A surface crowded with lysine and arginine poses a particular problem for a binder: each side chain ends in a positive charge, but has a long, greasy stem and a backbone that can also be engaged. Such a site, spread over strands, a helix and nearby loops, is the one at issue on this ASCH domain-containing protein from Candidatus Giovannonibacteria.

The target sequence: MGGGEIELISNNWFNKIAMDHIAIMRKSWGLTDKILSGEKKIESRWYSAKFSPWDKIKKGDMVYFKNSGELVRIKSKVRRVVQFAGLNPKKVKEILYKYGKADGIENNKLSKFYARFKNKKYCILIFFRKSCRDKAV

The starting antibody Fv: VH: QVQLVESGGGVVQPGRSLRLSCASSGFDFDFYDMHWVRQPPGKGLEWVAFISNNGSEKYYSDSVKGRFTISRDNSKNTVYLQMNSLRAEDTALYYCAREGGPYLPDVGLAYWGQGTLVTVSS VL: EIVLTQSPSSLSASVQDRVTITCRASQVINDDLAWFQQKPGKAPKLLIYAADKLESGVPSRFRGSGSGTDFTLTISSLQPEDFATYYCQQDDSYPWTFGGGTKVDIK

The two are predicted to dock like this:
């Protein structure tokens, strides 16, 4: 679920290898623990414009998750990326209600996240499968 | 009731072009990545092409790169395969396939059409 | 590209036999392997994804195992409807690739 920015960390090696990304999460949303438990299988990010990692995050990349102000705790391999542009509030609601559970959103909080994202124009859904605790960085 | 229906196959001479279509129904088409997979008569399966849900990303097998173009029209729930400079080895049954469900990262190619036959011969 | 080598290319077996098919990848693909069943004149049917996850509606006699480069499909008690050709397929990286297939025939 997408409360923060994802930053691109390139590996600088020639003949390009998978890119690394850092997903910064809101601690109060409690979603990093759901990634570790396997409850959360999708990370959604919502934007008003085409910001990183739009068109840059791909299958095979690594995403490192951290709560804001904390060390990186979790790494996951990207298995699928789904991107939406030209969103309107109806489409935002469709995406949130379809993917909300897999994104780690409790049913009683879906309307809160809808209100937060209803005017966003871009959404990235990042599907990951093999999440594991990473070394503290 | 996911349905994928391929069309546009036929017999063509080498060097000619052909366009395949895959009409879909029963699911939110613009949520899903789509694939083409082919099977020459009596032979194994060969992956051909990929297109992301919004069309921004495409990949091709080396055997078709530069000759085939995958595209989609989300307003018509249809994916296309434009096949140029056809060769005898492109003779195959061409399947359209959808990647699996929304809650799992990668279920793979769970839904397939019936295929459309392309025969390239003189 | 990643080459998948299936073994054997064909086998004969009787109803209720235990059947084992192997798939070896030319490089590490972790658990990014699927198994398909195909009967003549029909589209492939997904059996196993992510190396060991059973697709919905597939009988529990089918089991996938392995990781890294070496993978196995096991049918614990072969049934008459299981005579088909089986393909492994990697989805670790593009281009995606299939194995050459294993035909399972009635003895």
């Amino acid at each position: 679920m997408g409360g923060g920015e994802i930053e691109l960390i390139s590996n600088n090696w020639f003949n390009k290898i998978a890119m690394d990304h850092i997903a910064i999460m809101r601690k109060s949303w409690g979603l990093t623990d759901k990634i570790l438990s396997g409850e959360k299988k999708i990370e959604s990010r919502w934007y008003s414009a085409k910001f990183s990692p739009w068109d840059k995050i791909k299958k095979g990349d690594m995403v490192y998750f951290k709560n804001s102000g904390e060390l990186v705790r979790i790494k996951s391999k990207v298995r699928r990326v789904v991107q939406f542009a030209g969103l309107n509030p109806k489409k935002v609601k469709e995406i949130l209600y379809k993917y909300g559970k897999a994104d780690g959103i409790e049913n009683n909080k879906l309307s809160k996240f809808y209100a937060r994202f209803k005017n966003k124009k871009y959404c990235i859904l990042i599907f990951f499968r093999k999440s594991c605790r990473d070394k503290a960085v | 009731q996911v349905q994928l229906v391929e069309s546009g196959g036929g017999v063509v001479q080498p060097g000619r072009s052909l366009r395949l279509s895959c009409a879909s129904s029963g699911f939110d088409f613009d949520f899903y990545d789509m694939h083409w997979v082919r099977q020459p008569p009596g032979k194994g399966l060969e992956w051909v092409a990929f297109i992301s849900n919004n069309g921004s990303e495409k990949y091709y097998s080396d055997s078709v790169k530069g000759r085939f173009t995958i595209s989609r029209d989300n307003s018509k729930n249809t994916v296309y395969l434009q096949m140029n400079s056809l060769r005898a080895e492109d003779t195959a049954l061409y399947y359209c396939a959808r990647e699996g469900g929304p809650y799992l990262p990668d279920v793979g190619l769970a839904y397939w059409g019936q295929g459309t036959l392309v025969t390239v011969s003189s | 590209e990643i080459v998948l080598t299936q073994s054997p290319s064909s086998l004969s077996a009787s109803v209720q036999d235990r059947v084992t098919i192997t798939c070896r990848a030319s490089q590490v693909i972790n658990d990014d392997l699927a198994w398909f069943q195909q009967k003549p004149g029909k589209a492939p049917k997904l059996l196993i994804y992510a190396a060991d996850k059973l697709e919905s509606g597939v009988p529990s006699r089918f089991r996938g195992s392995g990781s890294g480069t070496d993978f196995t499909l096991t049918i614990s008690s072969l049934q008459p409807e299981d005579f088909a050709t089986y393909y492994c397929q990697q989805d670790d990286s593009y281009p995606w690739t299939f194995g050459g297939g294993t035909k399972v025939d009635i003895k």

All structures and outcomes here come from computational prediction, and none from experiment. Numbering runs sequentially along each chain. Antibody residues are marked VH or VL, and unmarked residues belong to the target. Each variant is compared with the parent sequence, the best design up to that point.

We begin with VL Trp96→Tyr in CDR-L3, where the tryptophan only grazes Lys59. Predicted affinity is higher, and the change is kept. The tyrosine hydrogen-bonds to Lys59, probably because its hydroxyl offers the lysine an acceptor that the indole lacks.

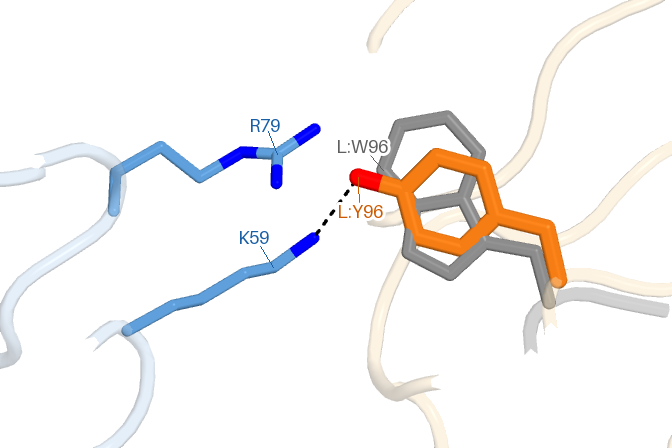
VL Trp96→Tyr near Lys59 and Arg79, with the old side chain in gray, the new one in orange and target residues in blue. Only one of the repeated predictions is pictured each time, with dashes for its possible hydrogen bonds; only those that persist from model to model count as bonds in the text.

The next variant combines VH Asp106→Asn with VL Asp31→Gln. The first aspartate lies against Arg79, and the second forms a salt bridge with Arg129. Predicted affinity is far lower, so the parent sequence stands. The model cannot place this variant reliably, leaving no new contacts to read. Removing acids beside arginines is a plausible cause, but the effects of the two changes cannot be separated.

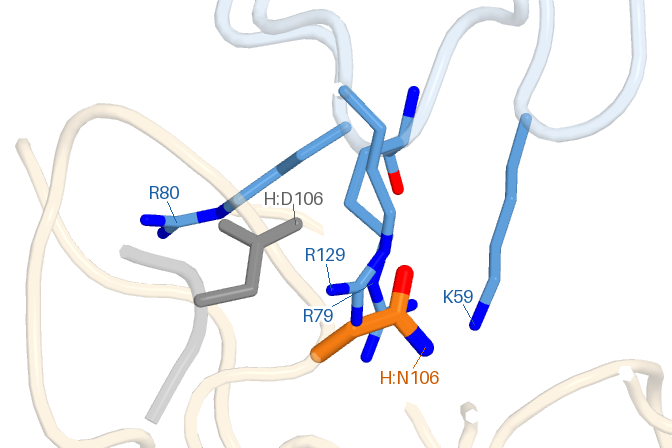
VH Asp106→Asn, with the variant laid onto the parent's pose, near Lys59, Arg79, Arg80 and Arg129.

In CDR-L1, VL Asn30→Asp alters a residue that just brushes Lys77. This is predicted to improve binding and joins the parent sequence. The aspartate forms a salt bridge with Lys77, so the likely gain is added charge in nearly the same shape. Elsewhere, VH Asp106 pairs with Arg129 and VL Tyr94 settles against Lys59, while VH Asp28 loses its bridge to Lys98.

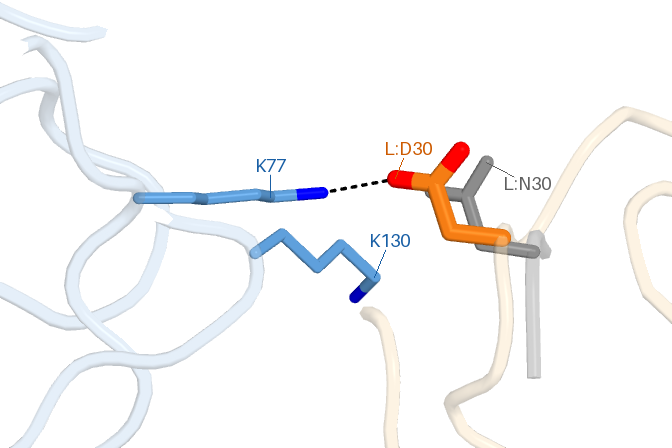
VL Asn30→Asp beside Lys77 and Lys130.

Further along that loop, VL Asp32→Gln replaces a salt-bridge partner of Arg129. Predicted affinity is essentially unchanged, and the parent keeps its aspartate. The glutamine hydrogen-bonds to Arg129 and rests on Arg79, which may make up for the lost charge. Contacts gained and lost elsewhere may also offset one another.

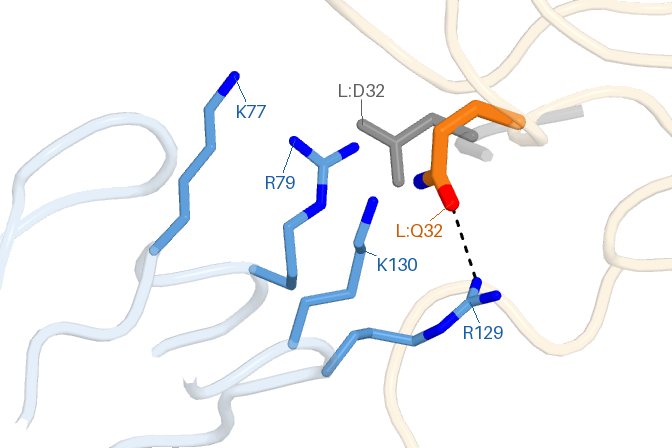
VL Asp32→Gln among Lys77, Arg79, Arg129 and Lys130.

VH Tyr32→Ser and VL Asp92→Glu come together. The tyrosine hydrogen-bonds to Lys98, and the aspartate bridges to Lys77. The pair is predicted to impair binding and is dropped. The glutamate still bridges to Lys77, whereas the serine gives up Lys98 and scarcely reaches Arg80. That casts suspicion on the serine, though neither change is tested alone.

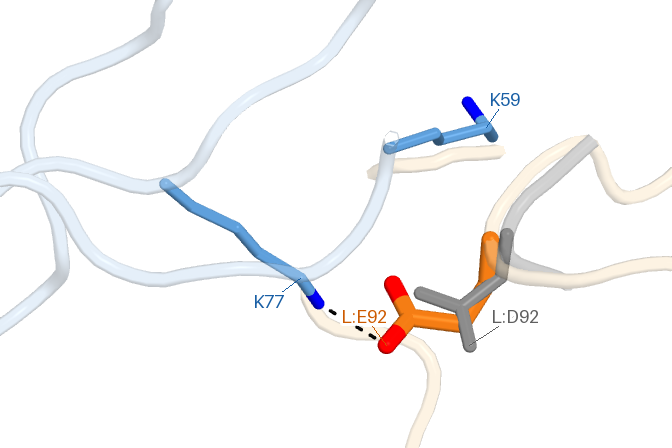
VL Asp92→Glu with Lys59 and Lys77.

In CDR-H3, VH Tyr103→Thr removes a ring that leans on Lys98. Predicted binding stays about level, and the parent is retained. The threonine makes no consistent contact with the target, which suggests that the ring contributes little.

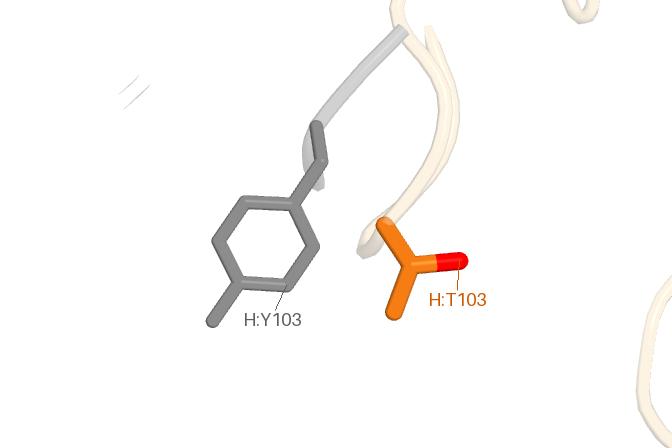
VH Tyr103→Thr, with the parent laid onto the variant's pose and no target residue close enough to draw.

VH Asp30→Gln, in CDR-H1, acts on the salt bridge to Lys91 in the target's helix. Predicted affinity is lower, and the aspartate stays. The glutamine lies against Phe84 and Lys91, but that packing seems a poor substitute for the charge pair. VH Phe31 also loses touch with Lys91, and VH Asp28 ends up near the like-charged Glu94.

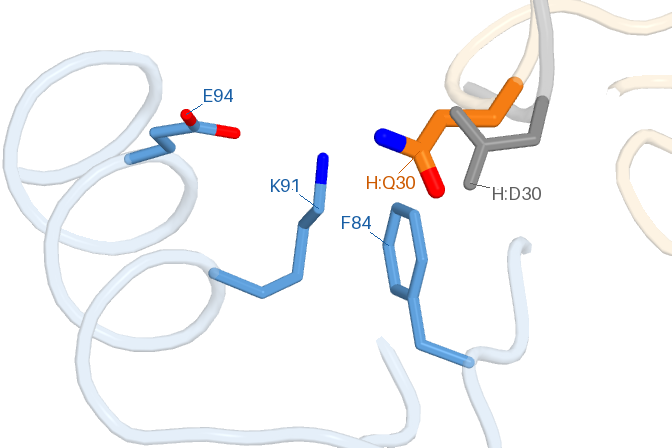
VH Asp30→Gln near Phe84, Lys91 and Glu94.

With VH Asp33→Tyr, the residue being replaced forms a salt bridge with Arg80. The change is predicted to impair binding and is set aside. The tyrosine packs against Arg80 and Val81 and hydrogen-bonds to the Val81 backbone. These look like useful contacts and do not explain the result, although the long ring may fit awkwardly against the strand.

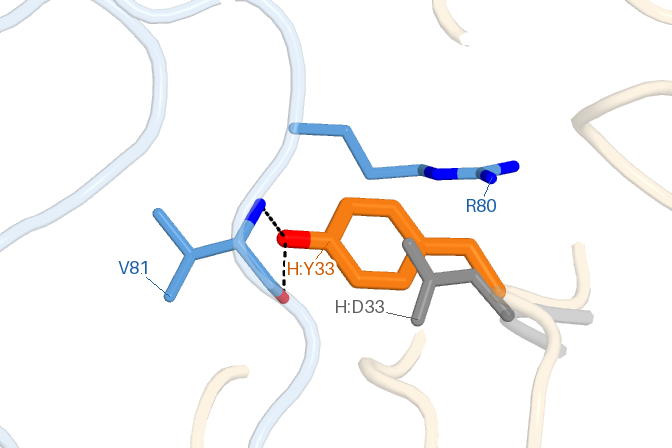
VH Asp33→Tyr against Arg80 and Val81.

VH Phe31→Ile changes a ring that nestles among Phe84, Lys91, Ile95, Lys98 and Tyr99, where strand meets helix. Predicted affinity falls sharply, and the phenylalanine remains. No trustworthy pose emerges. Presumably hydrophobicity alone is insufficient, and a short, branched side chain cannot cover what the flat ring does.

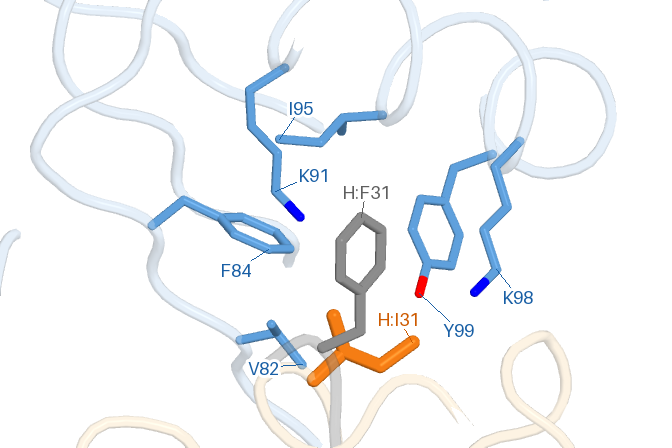
VH Phe31→Ile with Val82, Phe84, Lys91, Ile95, Lys98 and Tyr99.

At the same position, VH Phe31→Gln puts an amide into that cluster of rings and aliphatic stems. This is predicted to impair binding severely and is not carried forward. The glutamine still touches Phe84, Lys98 and Tyr99, even hydrogen-bonding to the latter two, but it leaves Lys91 and Ile95. Taken with the isoleucine, this points to a need for broad aromatic packing.

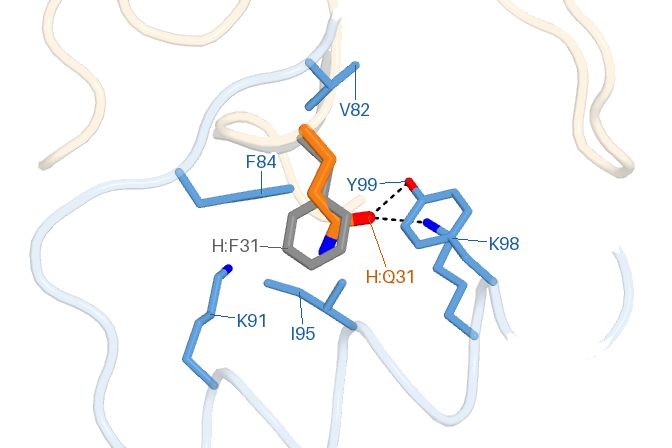
VH Phe31→Gln with Val82, Phe84, Lys91, Ile95, Lys98 and Tyr99.

VH Phe50→Glu, in CDR-H2, replaces a residue with no lasting target contact. Predicted affinity is much lower, and the parent is unchanged. The glutamate does bridge to Lys59, but VH Asp33 loses Arg80, VH Tyr32 loses its hydrogen bond to Lys98, and VH Glu57 comes close to the like-charged Asp55. The phenylalanine may support the shape of the binding surface, or the extra charge may crowd nearby acids.

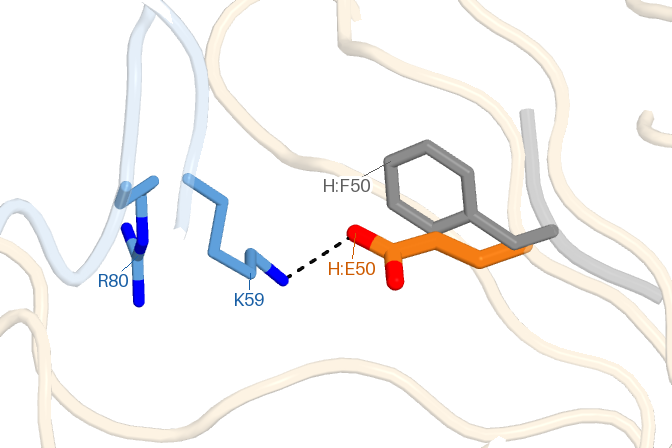
VH Phe50→Glu near Lys59 and Arg80.

Another variant pairs VH Asn53→Ile with VH Leu104→Trp. The asparagine sits on Val82 and hydrogen-bonds to the Gln83 backbone, while the leucine touches Lys41. Predicted affinity is lower, so neither change is kept. The new side chains still meet Val82 and Lys41, but isoleucine cannot make the hydrogen bond, and the pose shifts. VH Asn54 and VH Ser56 now bond to the Gln83 backbone, while VH Asp30 loses Lys91 and VH Phe31 slips off Phe84 and Lys91. That displacement is the likely cost, and either change could cause it.

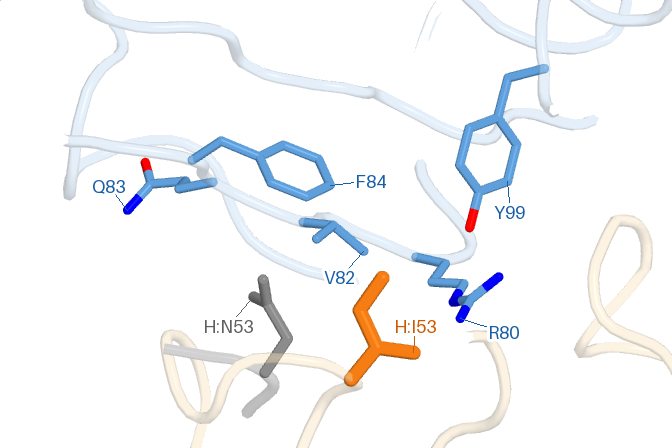
VH Asn53→Ile with Arg80, Val82, Gln83, Phe84 and Tyr99.

VH Asp33→His returns to the aspartate that bridges to Arg80. Predicted affinity is higher, and histidine enters the parent sequence. It packs on Arg80 and Val82 and hydrogen-bonds to the Val81 backbone, and VH Asn54 gains a bond to the Gln83 backbone. Tyrosine also bonded to Val81, so the difference is probably one of fit, with the smaller ring lying against Val82.

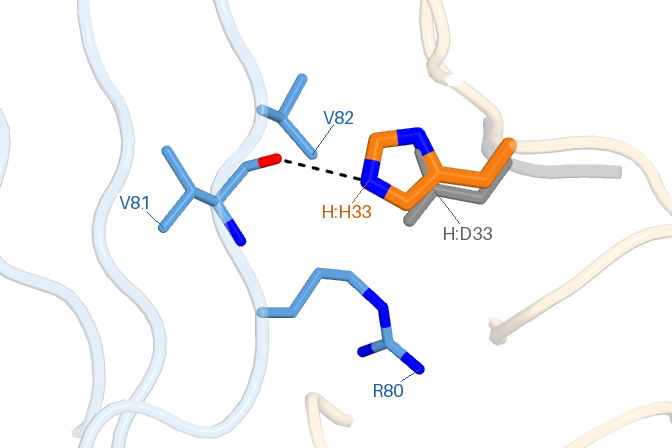
VH Asp33→His against Arg80, Val81 and Val82.

VH Leu104→Ser is then combined with VL Asp32→Gln. In this parent the leucine makes only glancing contact with Arg80, and the aspartate bridges to Arg79 and Arg129. The combination is predicted to improve binding, and both changes are adopted. The serine's backbone hydrogen-bonds to Arg80, while the glutamine packs on Arg79 and hydrogen-bonds to it. A smaller side chain may let CDR-H3 approach more closely. The glutamine was neutral on its own, but in a different parent, so the gain cannot be firmly assigned to the serine.

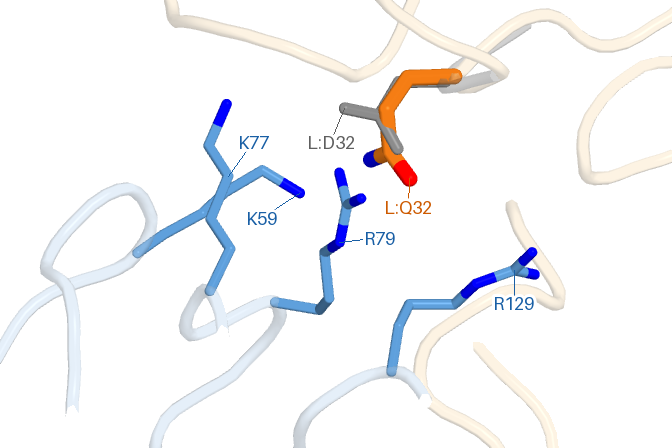
VL Asp32→Gln among Lys59, Lys77, Arg79 and Arg129.

VH His33→Glu exchanges the ring that contacts Arg80, Val81 and Val82 for an acid. It is predicted to impair binding, and the histidine stays. The glutamate bridges to Arg80 and VL Asp91 gains a bridge to Arg79, but the valine contacts disappear, as does the hydrogen bond from the VH Val107 backbone to Arg80. A close fit to the strand appears to be worth more here than a charge pair.

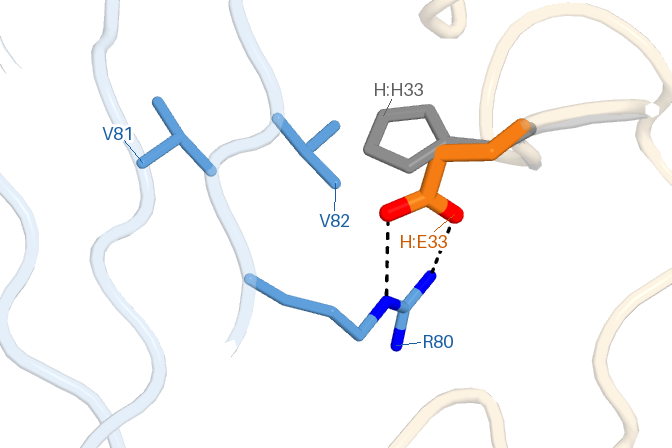
VH His33→Glu against Arg80, Val81 and Val82.

The best design overall carries VH Asp33→His, VH Leu104→Ser, VL Asn30→Asp, VL Asp32→Gln and VL Trp96→Tyr. Its predicted affinity is far higher than that of the starting Fv, and its interface is modelled with confidence.

Its sequence: VH: QVQLVESGGGVVQPGRSLRLSCASSGFDFDFYHMHWVRQPPGKGLEWVAFISNNGSEKYYSDSVKGRFTISRDNSKNTVYLQMNSLRAEDTALYYCAREGGPYSPDVGLAYWGQGTLVTVSS VL: EIVLTQSPSSLSASVQDRVTITCRASQVIDDQLAWFQQKPGKAPKLLIYAADKLESGVPSRFRGSGSGTDFTLTISSLQPEDFATYYCQQDDSYPYTFGGGTKVDIK

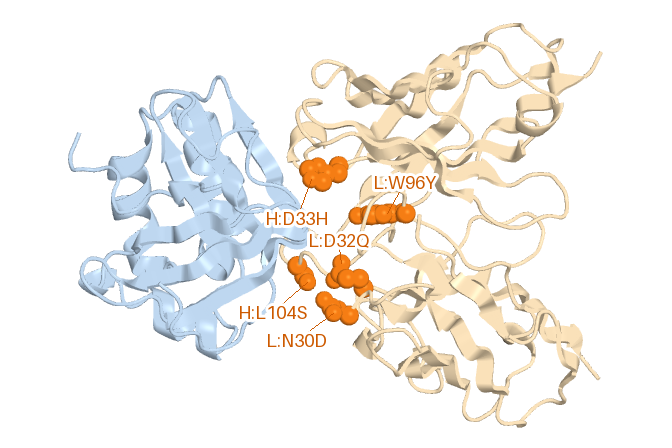
The whole final complex, with the target in pale blue, the binder in pale orange and side chains that differ from the start as orange spheres.

For this target, the predictions favor an aromatic anchor and a close fit to the strand, surrounded by well-placed acids. The anchor is VH Phe31, set among Phe84, Ile95, Tyr99 and the stems of Lys91 and Lys98. The strand from Arg80 to Val82 prefers a compact, hydrogen-bonding ring, histidine, at VH 33, while VH Glu99 supplies a counter-charge to Arg80. Aspartates suit VH 30, facing Lys91, and VL 30, facing Lys77, and tyrosine at VL 96 suits Lys59. On the weaker evidence of paired changes, the predictions also favor the acids at VH 106 and VL 31 near Arg129, along with VH Tyr32, VH Asn53 and a small residue at VH 104. VH 103 and VL 32 are more forgiving. The things to avoid are losing the anchor's ring, putting tyrosine at VH 33, and adding an acid simply because a positive charge is within reach: glutamate at either VH 33 or VH 50 finds a salt bridge, yet lowers predicted affinity.